The starting design is an 83-residue minibinder that lays two helices against a response regulator from an unclassified Mucilaginibacter, possibly just one domain of that protein.

Target sequence: MALSLIVIDESQLDCFIAQKIIQFAYADSTVKLHNNALTAFEAIRDGNTGLALPAVIFLDLQMPIMNGFEFLEAYERLPDEITDQYRIFILSSTLNKNDISRGRTYRTVLGVVEKPLTKEKLEDVFHKYSIG

Starting binder: MKMSKADKERIKVAIKLINEMYKDAKNSEDASEEIKELENLLKLLGKLLSKYFDSEDEFDDYFENIEKNFKKGEDFEIDLDKI

Structure prediction before any mutation:
């Protein structure tokens, strides 16, 4: 089955790195990029992502306007039939203990990965959770 | 301005991707889309690197020289110790 992925990150470089790493590791994958957490949230809420489901989300924490924690707060209020369709990994440049601990309190977050995404990090987390 | 660990890692991964993407494009009969993607990554990397130069002219000279050597068939390389 082809993998569906969403990368939510205000950094165009980090989005492109993640996209290419994913595509090199999983040639049949479809990757959608959102440089804005609110547009990603609205697409998910409205069922308008353009992806076959289920999908994986890589979510940055440090974004302007709507940060990753605010995204998760809004996301977890959505109905289970929506949230069951996604597996979320936090992808963050900042690995302070408070952000890691807080990220892990969200029931919809499977794990935390340090940026930049690499093939090794991607394969490790997907193997752990039997994705791909 | 001192380069963060995160930016050093980003630059290293981007360099590796640029070289891998170029190898793929060379082996393709129609590489026009791959070349557009490669040009986009170079632009994004340049944007990041420009933060560490005192002037836009100094950065432009530095980066254009790297791109010129890359287009001549050399591996894409950046010496982080010289920035």
């Amino acid at each position: 089955m082809a993998l569906s992925l969403i990368v939510i990150d205000e950094s165009q470089l980090d989005c492109f790195i993640a996209q290419k790493i994913i595509q090199f590791a999983y040639a049949d994958s479809t990757v959608k990029l959102h440089n804005n957490a609110l547009t990603a949230f609205e697409a998910i809420r409205d069922g308008n992502t353009g992806l076959a489901l289920p999908a994986v989300i890589f979510l940055d924490l440090q974004m302007p306007i709507m940060n990753g924690f605010e995204f998760l707060e809004a996301y977890e209020r959505l109905p289970d039939e929506i949230t069951d369709q996604y597996r979320i990994f936090i992808l963050s440049s900042t690995l302070n203990k408070n952000d890691i601990s807080r990220g892990r309190t969200y029931r919809t977050v499977l794990g935390v990965v340090e940026k930049p995404l690499t093939k090794e990090k991607l394969e490790d987390v997907f193997h752990k959770y039997s994705i791909g | 301005m001192k380069m963060s660990k995160a930016d050093k890692e980003r630059i290293k991964v981007a360099i590796k991707l640029i070289n891998e993407m170029y190898k793929d494009a060379k082996n393709s009969e129609d590489a026009s889309e791959e070349i557009k993607e490669l040009e986009n990554l170079l632009k994004l990397l340049g944007k990041l690197l420009s933060k560490y130069f005192d002037s836009e002219d100094e950065f432009d000279d530095y980066f254009e020289n790297i791109e010129k050597n890359f287009k001549k068939g050399e591996d894409f390389e950046i010496d982080l110790d010289k920035i």

On binder helix 1, Glu9 and Val13 rest on the target's Pro116, and Arg10 forms a salt bridge with its Asp14. Binder Leu17, Glu20 and Met21 gather around target Phe24. On helix 2, Leu41, Leu44 and Leu48 cover the target's Gln12, Leu13 and Phe16, while binder Glu37 pairs with target Lys20.

All structures and outcomes here are computed, not measured. Each mutant is made from, and compared with, the best binder so far, called the parent.

Q: Binder Leu45 grazes target Leu13, and Leu48 packs against it. What does L45W/L48D do?

A: Predicted binding is much weaker. Both new residues contact Leu13, but binder Met21 loses target Phe16 and Lys20. A carboxylate beside a nonpolar side chain could be costly, as could tryptophan's bulk, and this mutant cannot separate the two.

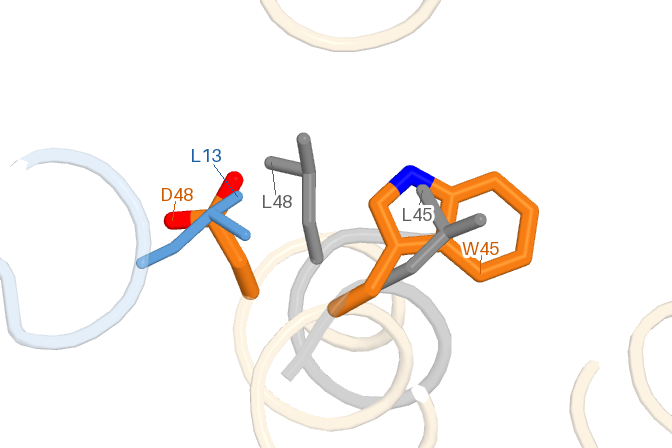
L45W/L48D beside target Leu13, with old side chains gray, new ones orange and target residues blue. Dashes in these pictures mark polar contacts in a single prediction; the text counts only contacts that most of the models share.

Q: Glu67, on binder helix 3, has no lasting contact with the target. How does E67V fare?

A: It is predicted to be harmless, with no gain. Valine also stays clear of the target, which probably explains the indifference, although binder Glu37 now touches target Phe16. The parent is kept.

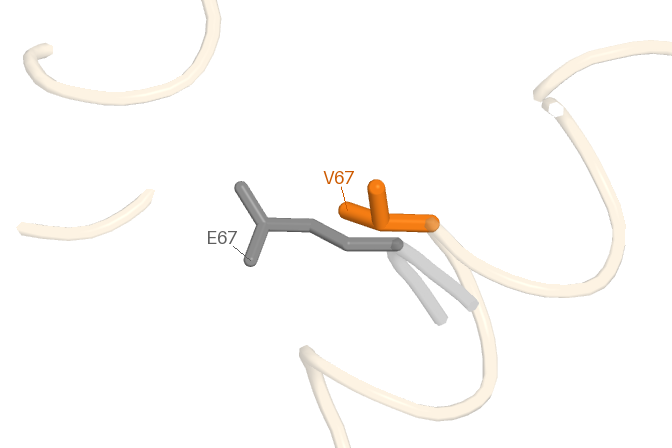
E67V, with no target residue near enough to draw.

Q: What if binder Leu48, lying against target Leu13, alone becomes tryptophan in L48W?

A: Predicted binding is sharply reduced. Tryptophan still meets Leu13, so the contacts alone do not explain the drop. The large, rigid ring may fit less well than leucine.

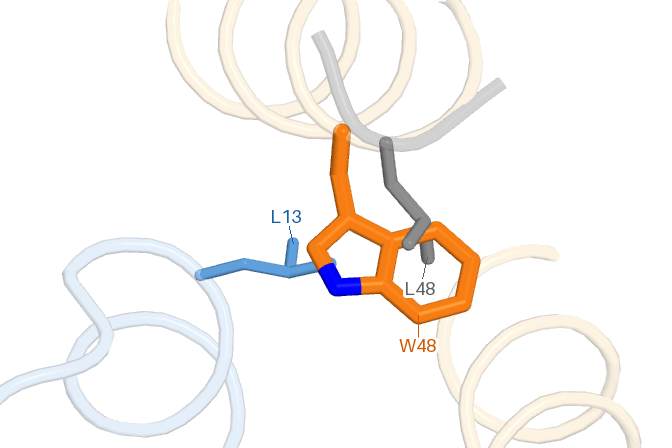
L48W next to target Leu13.

Q: And L48P, at that same contact with target Leu13?

A: This mutation is predicted to be very harmful. Proline hardly reaches Leu13 and, lacking a backbone amide hydrogen, may distort helix 2. Together, the replacements suggest a need for a medium-sized, nonpolar residue that suits a helix.

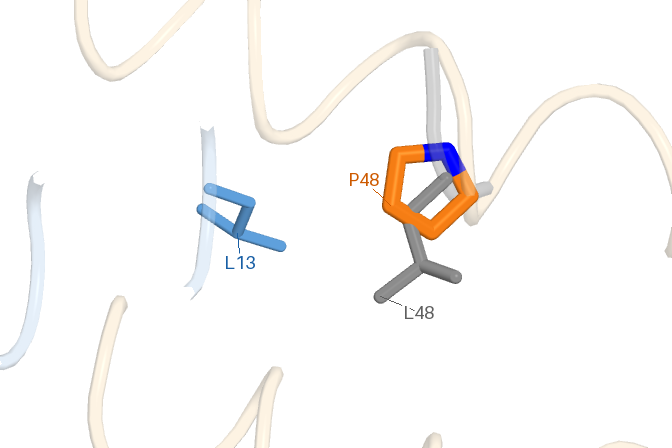
L48P next to target Leu13.

Q: Binder Arg10 packs against target Leu13 and Asp14, forms the Asp14 salt bridge, hydrogen-bonds to Ser93 and lies near the like-charged Lys115. What happens with R10Q?

A: Predicted binding is far weaker. Glutamine makes only a hydrogen bond to Asp14, and binder Met21 slips off target Phe24. Arginine's charge and reach appear to outweigh any repulsion from Lys115.

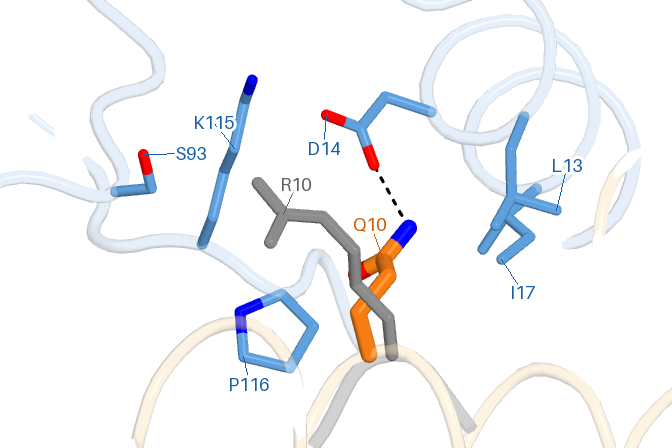
R10Q among target Leu13, Asp14, Ile17, Ser93, Lys115 and Pro116.

Q: Binder Leu17 sits among target Ile17, Lys20, Ile21 and Phe24, while binder Met21 touches Phe16, Lys20 and Phe24. What comes of L17M/M21E?

A: Predicted binding is greatly reduced. The mutant has no reliable placement on the target, so its contacts cannot be read. Losing a branched side chain or bringing charge to this largely nonpolar patch could each be responsible.

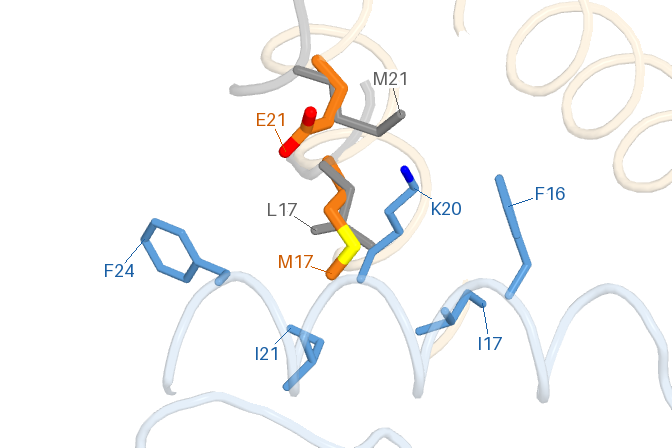
L17M/M21E with target Phe16, Ile17, Lys20, Ile21 and Phe24.

Q: Binder Ala6 makes no consistent target contact, and Glu20 lies on target Phe24. What is the effect of A6L/E20R?

A: Predicted binding is stronger, and this mutant becomes the parent. Leu6 reaches target Ser93 and Lys115, while Arg20 stays on Phe24. Binder Val13 gains target Ile21 and binder Glu37 gains Phe16, though Arg10 packs less against Asp14 while keeping the salt bridge. Leucine may extend the buried surface, and arginine may suit an aromatic ring better than glutamate does, but neither is tested alone.

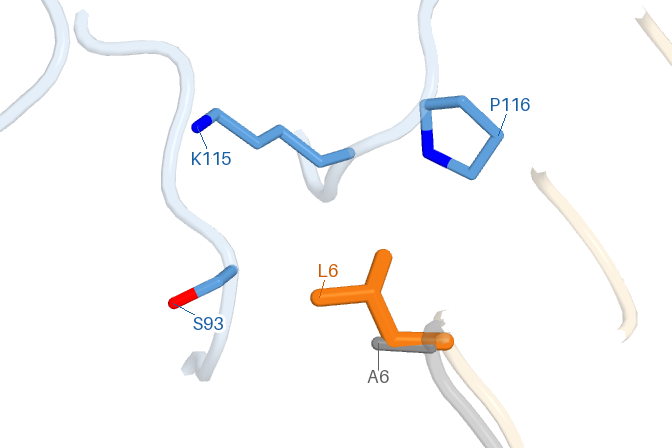
A6L near target Ser93, Lys115 and Pro116.

Q: Binder Arg20 and Met21 share target Phe24, and Met21 also touches Phe16 and Lys20. What does R20Q/M21L change?

A: Predicted binding is essentially unchanged, so the parent stays. Both new residues contact Phe24. Leu21 misses Phe16 and Lys20, but binder Glu37 now packs against Lys20. A positive charge at binder position 20 seems dispensable, at least in this pairing.

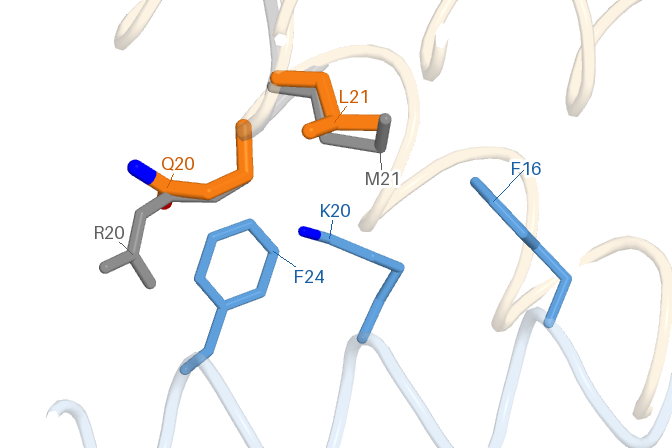
R20Q/M21L with target Phe16, Lys20 and Phe24.

Q: Binder Asn40 only brushes target Phe16. How about N40E?

A: The mutation is predicted to be neutral and is not kept. The longer glutamate lies against Phe16, but binder Glu37 loses that ring, so one contact may simply replace another.

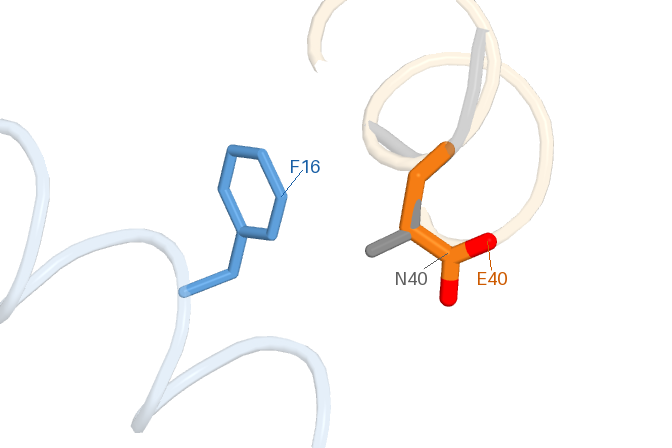
N40E beside target Phe16.

Q: Binder Glu9 rests on target Pro116, and Met21 spans target Phe16, Lys20 and Phe24. What follows from E9D/M21Q?

A: Predicted binding is weaker. Asp9 keeps Pro116, whereas Gln21 leaves Phe16 and only skims Lys20 and Phe24. A polar amide may cover this surface less well than methionine, though the shorter aspartate could contribute too.

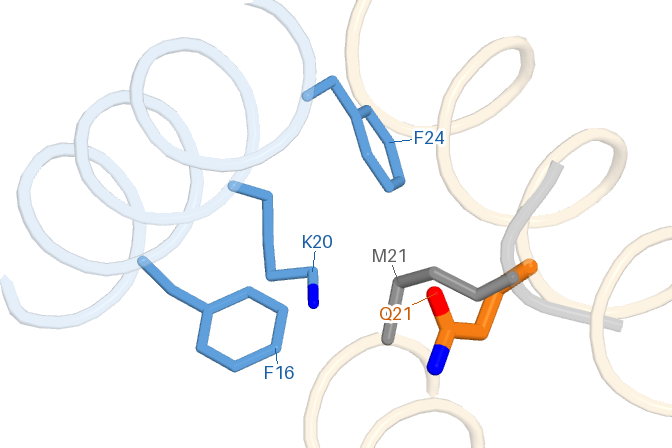
M21Q with target Phe16, Lys20 and Phe24.

Q: Binder Lys47 makes glancing contact with target Gln12. What does K47R do?

A: Predicted binding holds about level, and the parent is retained. Arginine adds a hydrogen bond to Gln12, but such a bond may earn little where water can serve as the partner instead.

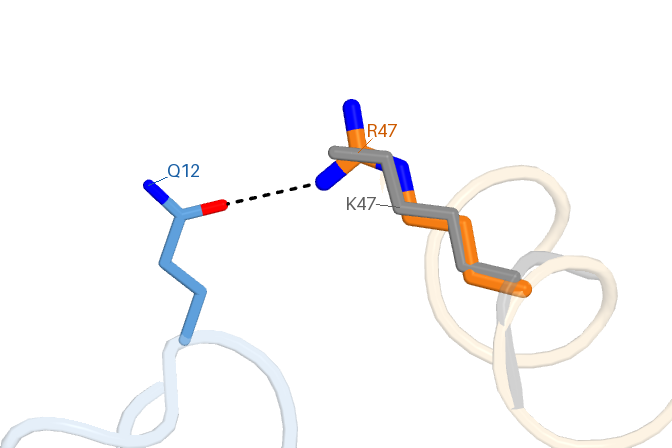
K47R beside target Gln12.

Q: Binder Glu37 leans on target Phe16 and forms a salt bridge with Lys20. What happens when E37Q removes its charge?

A: The change is predicted to be harmless, but brings no benefit. Glutamine keeps Phe16 and hydrogen-bonds to Lys20, while binder Val13 loses target Ile21. A neutral polar partner for the lysine seems sufficient.

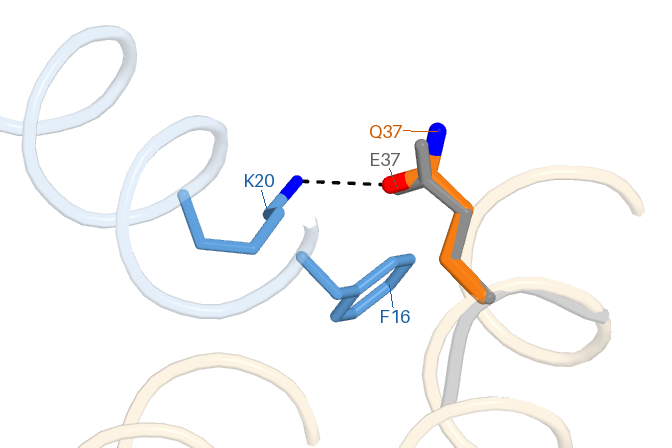
E37Q with target Phe16 and Lys20.

Q: What about E37D, which shortens the side chain meeting target Phe16 and Lys20?

A: Predicted binding is about the same, and Glu37 stays. Aspartate preserves both the packing and the salt bridge, although binder Met21 loses Phe16. This position appears to accept some variation in length as well as charge.

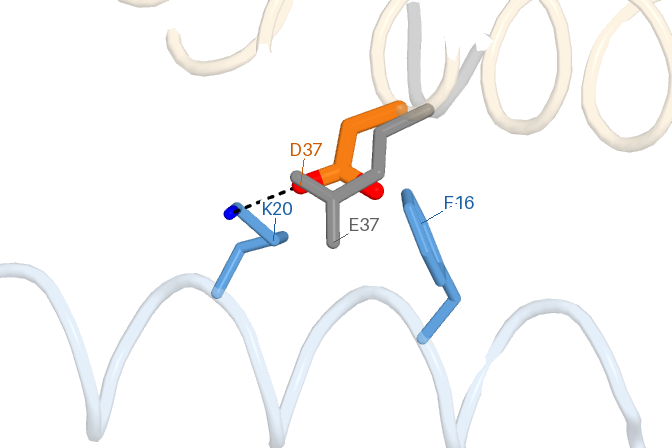
E37D with target Phe16 and Lys20.

Q: Binder Arg10 touches target Leu13 and pairs with Asp14 near Lys115, while binder Arg20 lies on target Phe24. How does R10D/R20L fare?

A: The pair is predicted to be severely harmful. No dependable binding arrangement emerges. Aspartate would face Asp14 with a like charge, a plausible cause given R10Q, but the part played by Leu20 is unknown.

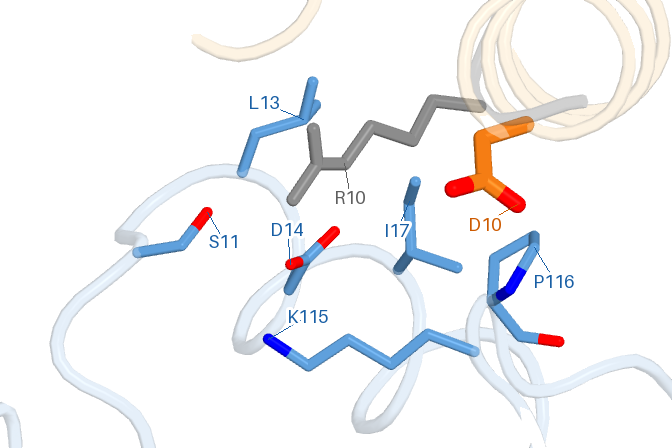
R10D laid onto the parent's pose, with target Ser11, Leu13, Asp14, Ile17, Lys115 and Pro116.

Q: Binder Leu17 nestles among target Ile17, Lys20, Ile21 and Phe24. What does swapping it for its isomer, in L17I, do?

A: Predicted binding is improved, making this the new parent. Isoleucine touches the same residues. Nearby, binder Arg10 gains target Ile17 and binder Val13 packs on Pro116, while binder Met21 gives up Phe16 and Phe24. Branching closer to the backbone may seat helix 1 a little differently, to better overall effect.

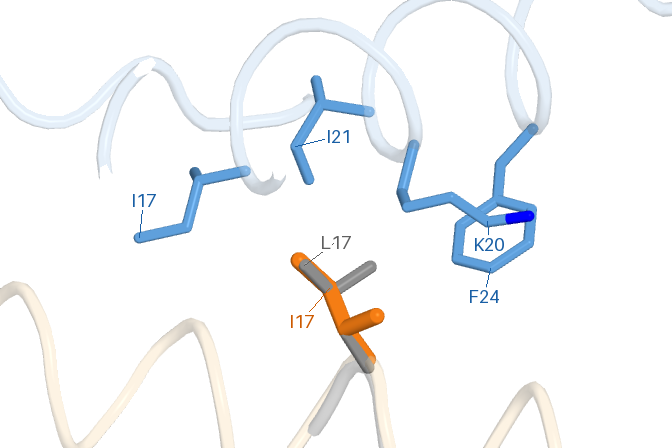
L17I among target Ile17, Lys20, Ile21 and Phe24.

Q: Binder Met21 now packs only against target Lys20. What does M21L do here?

A: Predicted binding is reduced. Leucine trades Lys20 for Phe24, and binder Glu37 packs against Lys20, much as in R20Q/M21L. That mutant was predicted to be harmless, so the contacts leave the difference unexplained. Leucine's effect may depend on the residues at binder positions 17 and 20.

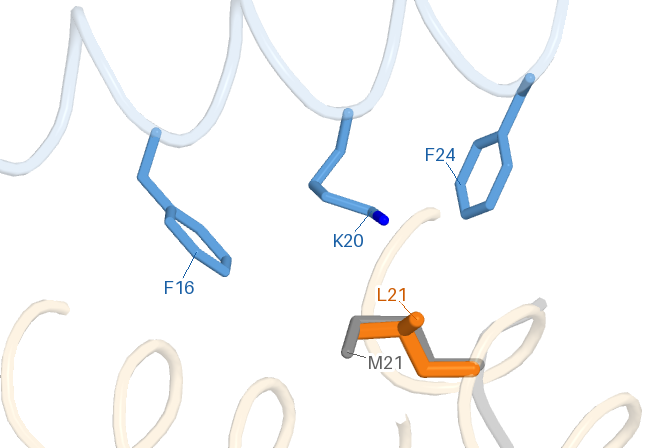
M21L with target Phe16, Lys20 and Phe24.

Q: Binder Arg10 lies along target Leu13 and Ile17 and still pairs with Asp14, close to Lys115. What is the result of R10V?

A: Predicted binding is much weaker. Valine retains only Leu13, and binder Glu37 loses target Phe16. As with the other replacements here, losing a long, positively charged partner for Asp14 is the likely cost.

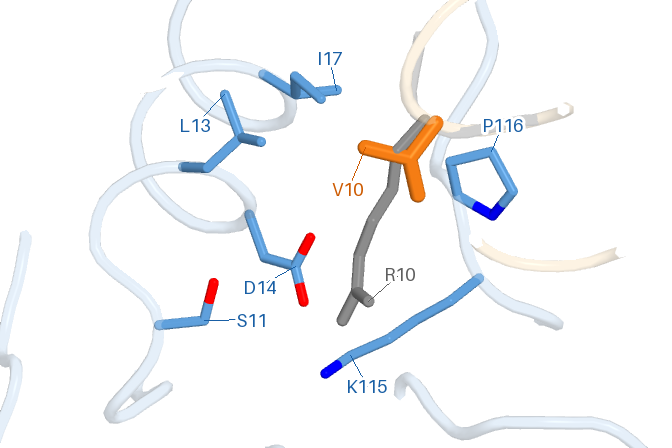
R10V with target Ser11, Leu13, Asp14, Ile17, Lys115 and Pro116.

The best design overall carries A6L/L17I/E20R. Its predicted binding is stronger than the starting design's, and its interface is modelled with confidence.

Final binder: MKMSKLDKERIKVAIKIINRMYKDAKNSEDASEEIKELENLLKLLGKLLSKYFDSEDEFDDYFENIEKNFKKGEDFEIDLDKI

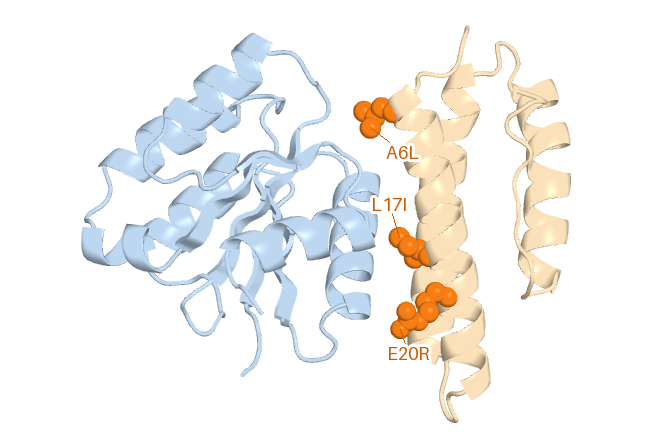
The final complex, with the target pale blue, the binder pale orange and the side chains that differ from the start as orange spheres.

For this target, the predictions favor arginine at binder position 10 to meet target Asp14, leucine at 48 against target Leu13, and isoleucine at 17 in the patch formed by target Ile17, Lys20, Ile21 and Phe24. They favor Leu6 and Arg20 as a pair, contacting the target's Ser93 and Lys115 at one end of the site and Phe24 at the other. Methionine is the safest choice at 21. Binder Val13, Leu41 and Leu44 supply further nonpolar packing, though their importance is untested.

Binder positions 37, 40, 47 and 67 tolerate the changes tried, without predicted gain. The predictions argue against removing the positive charge at 10, placing tryptophan or proline at 48, or using leucine at 21 alongside binder Ile17. Polar or acidic residues at 21 and 48 also look unfavorable, though that evidence comes only from double mutants.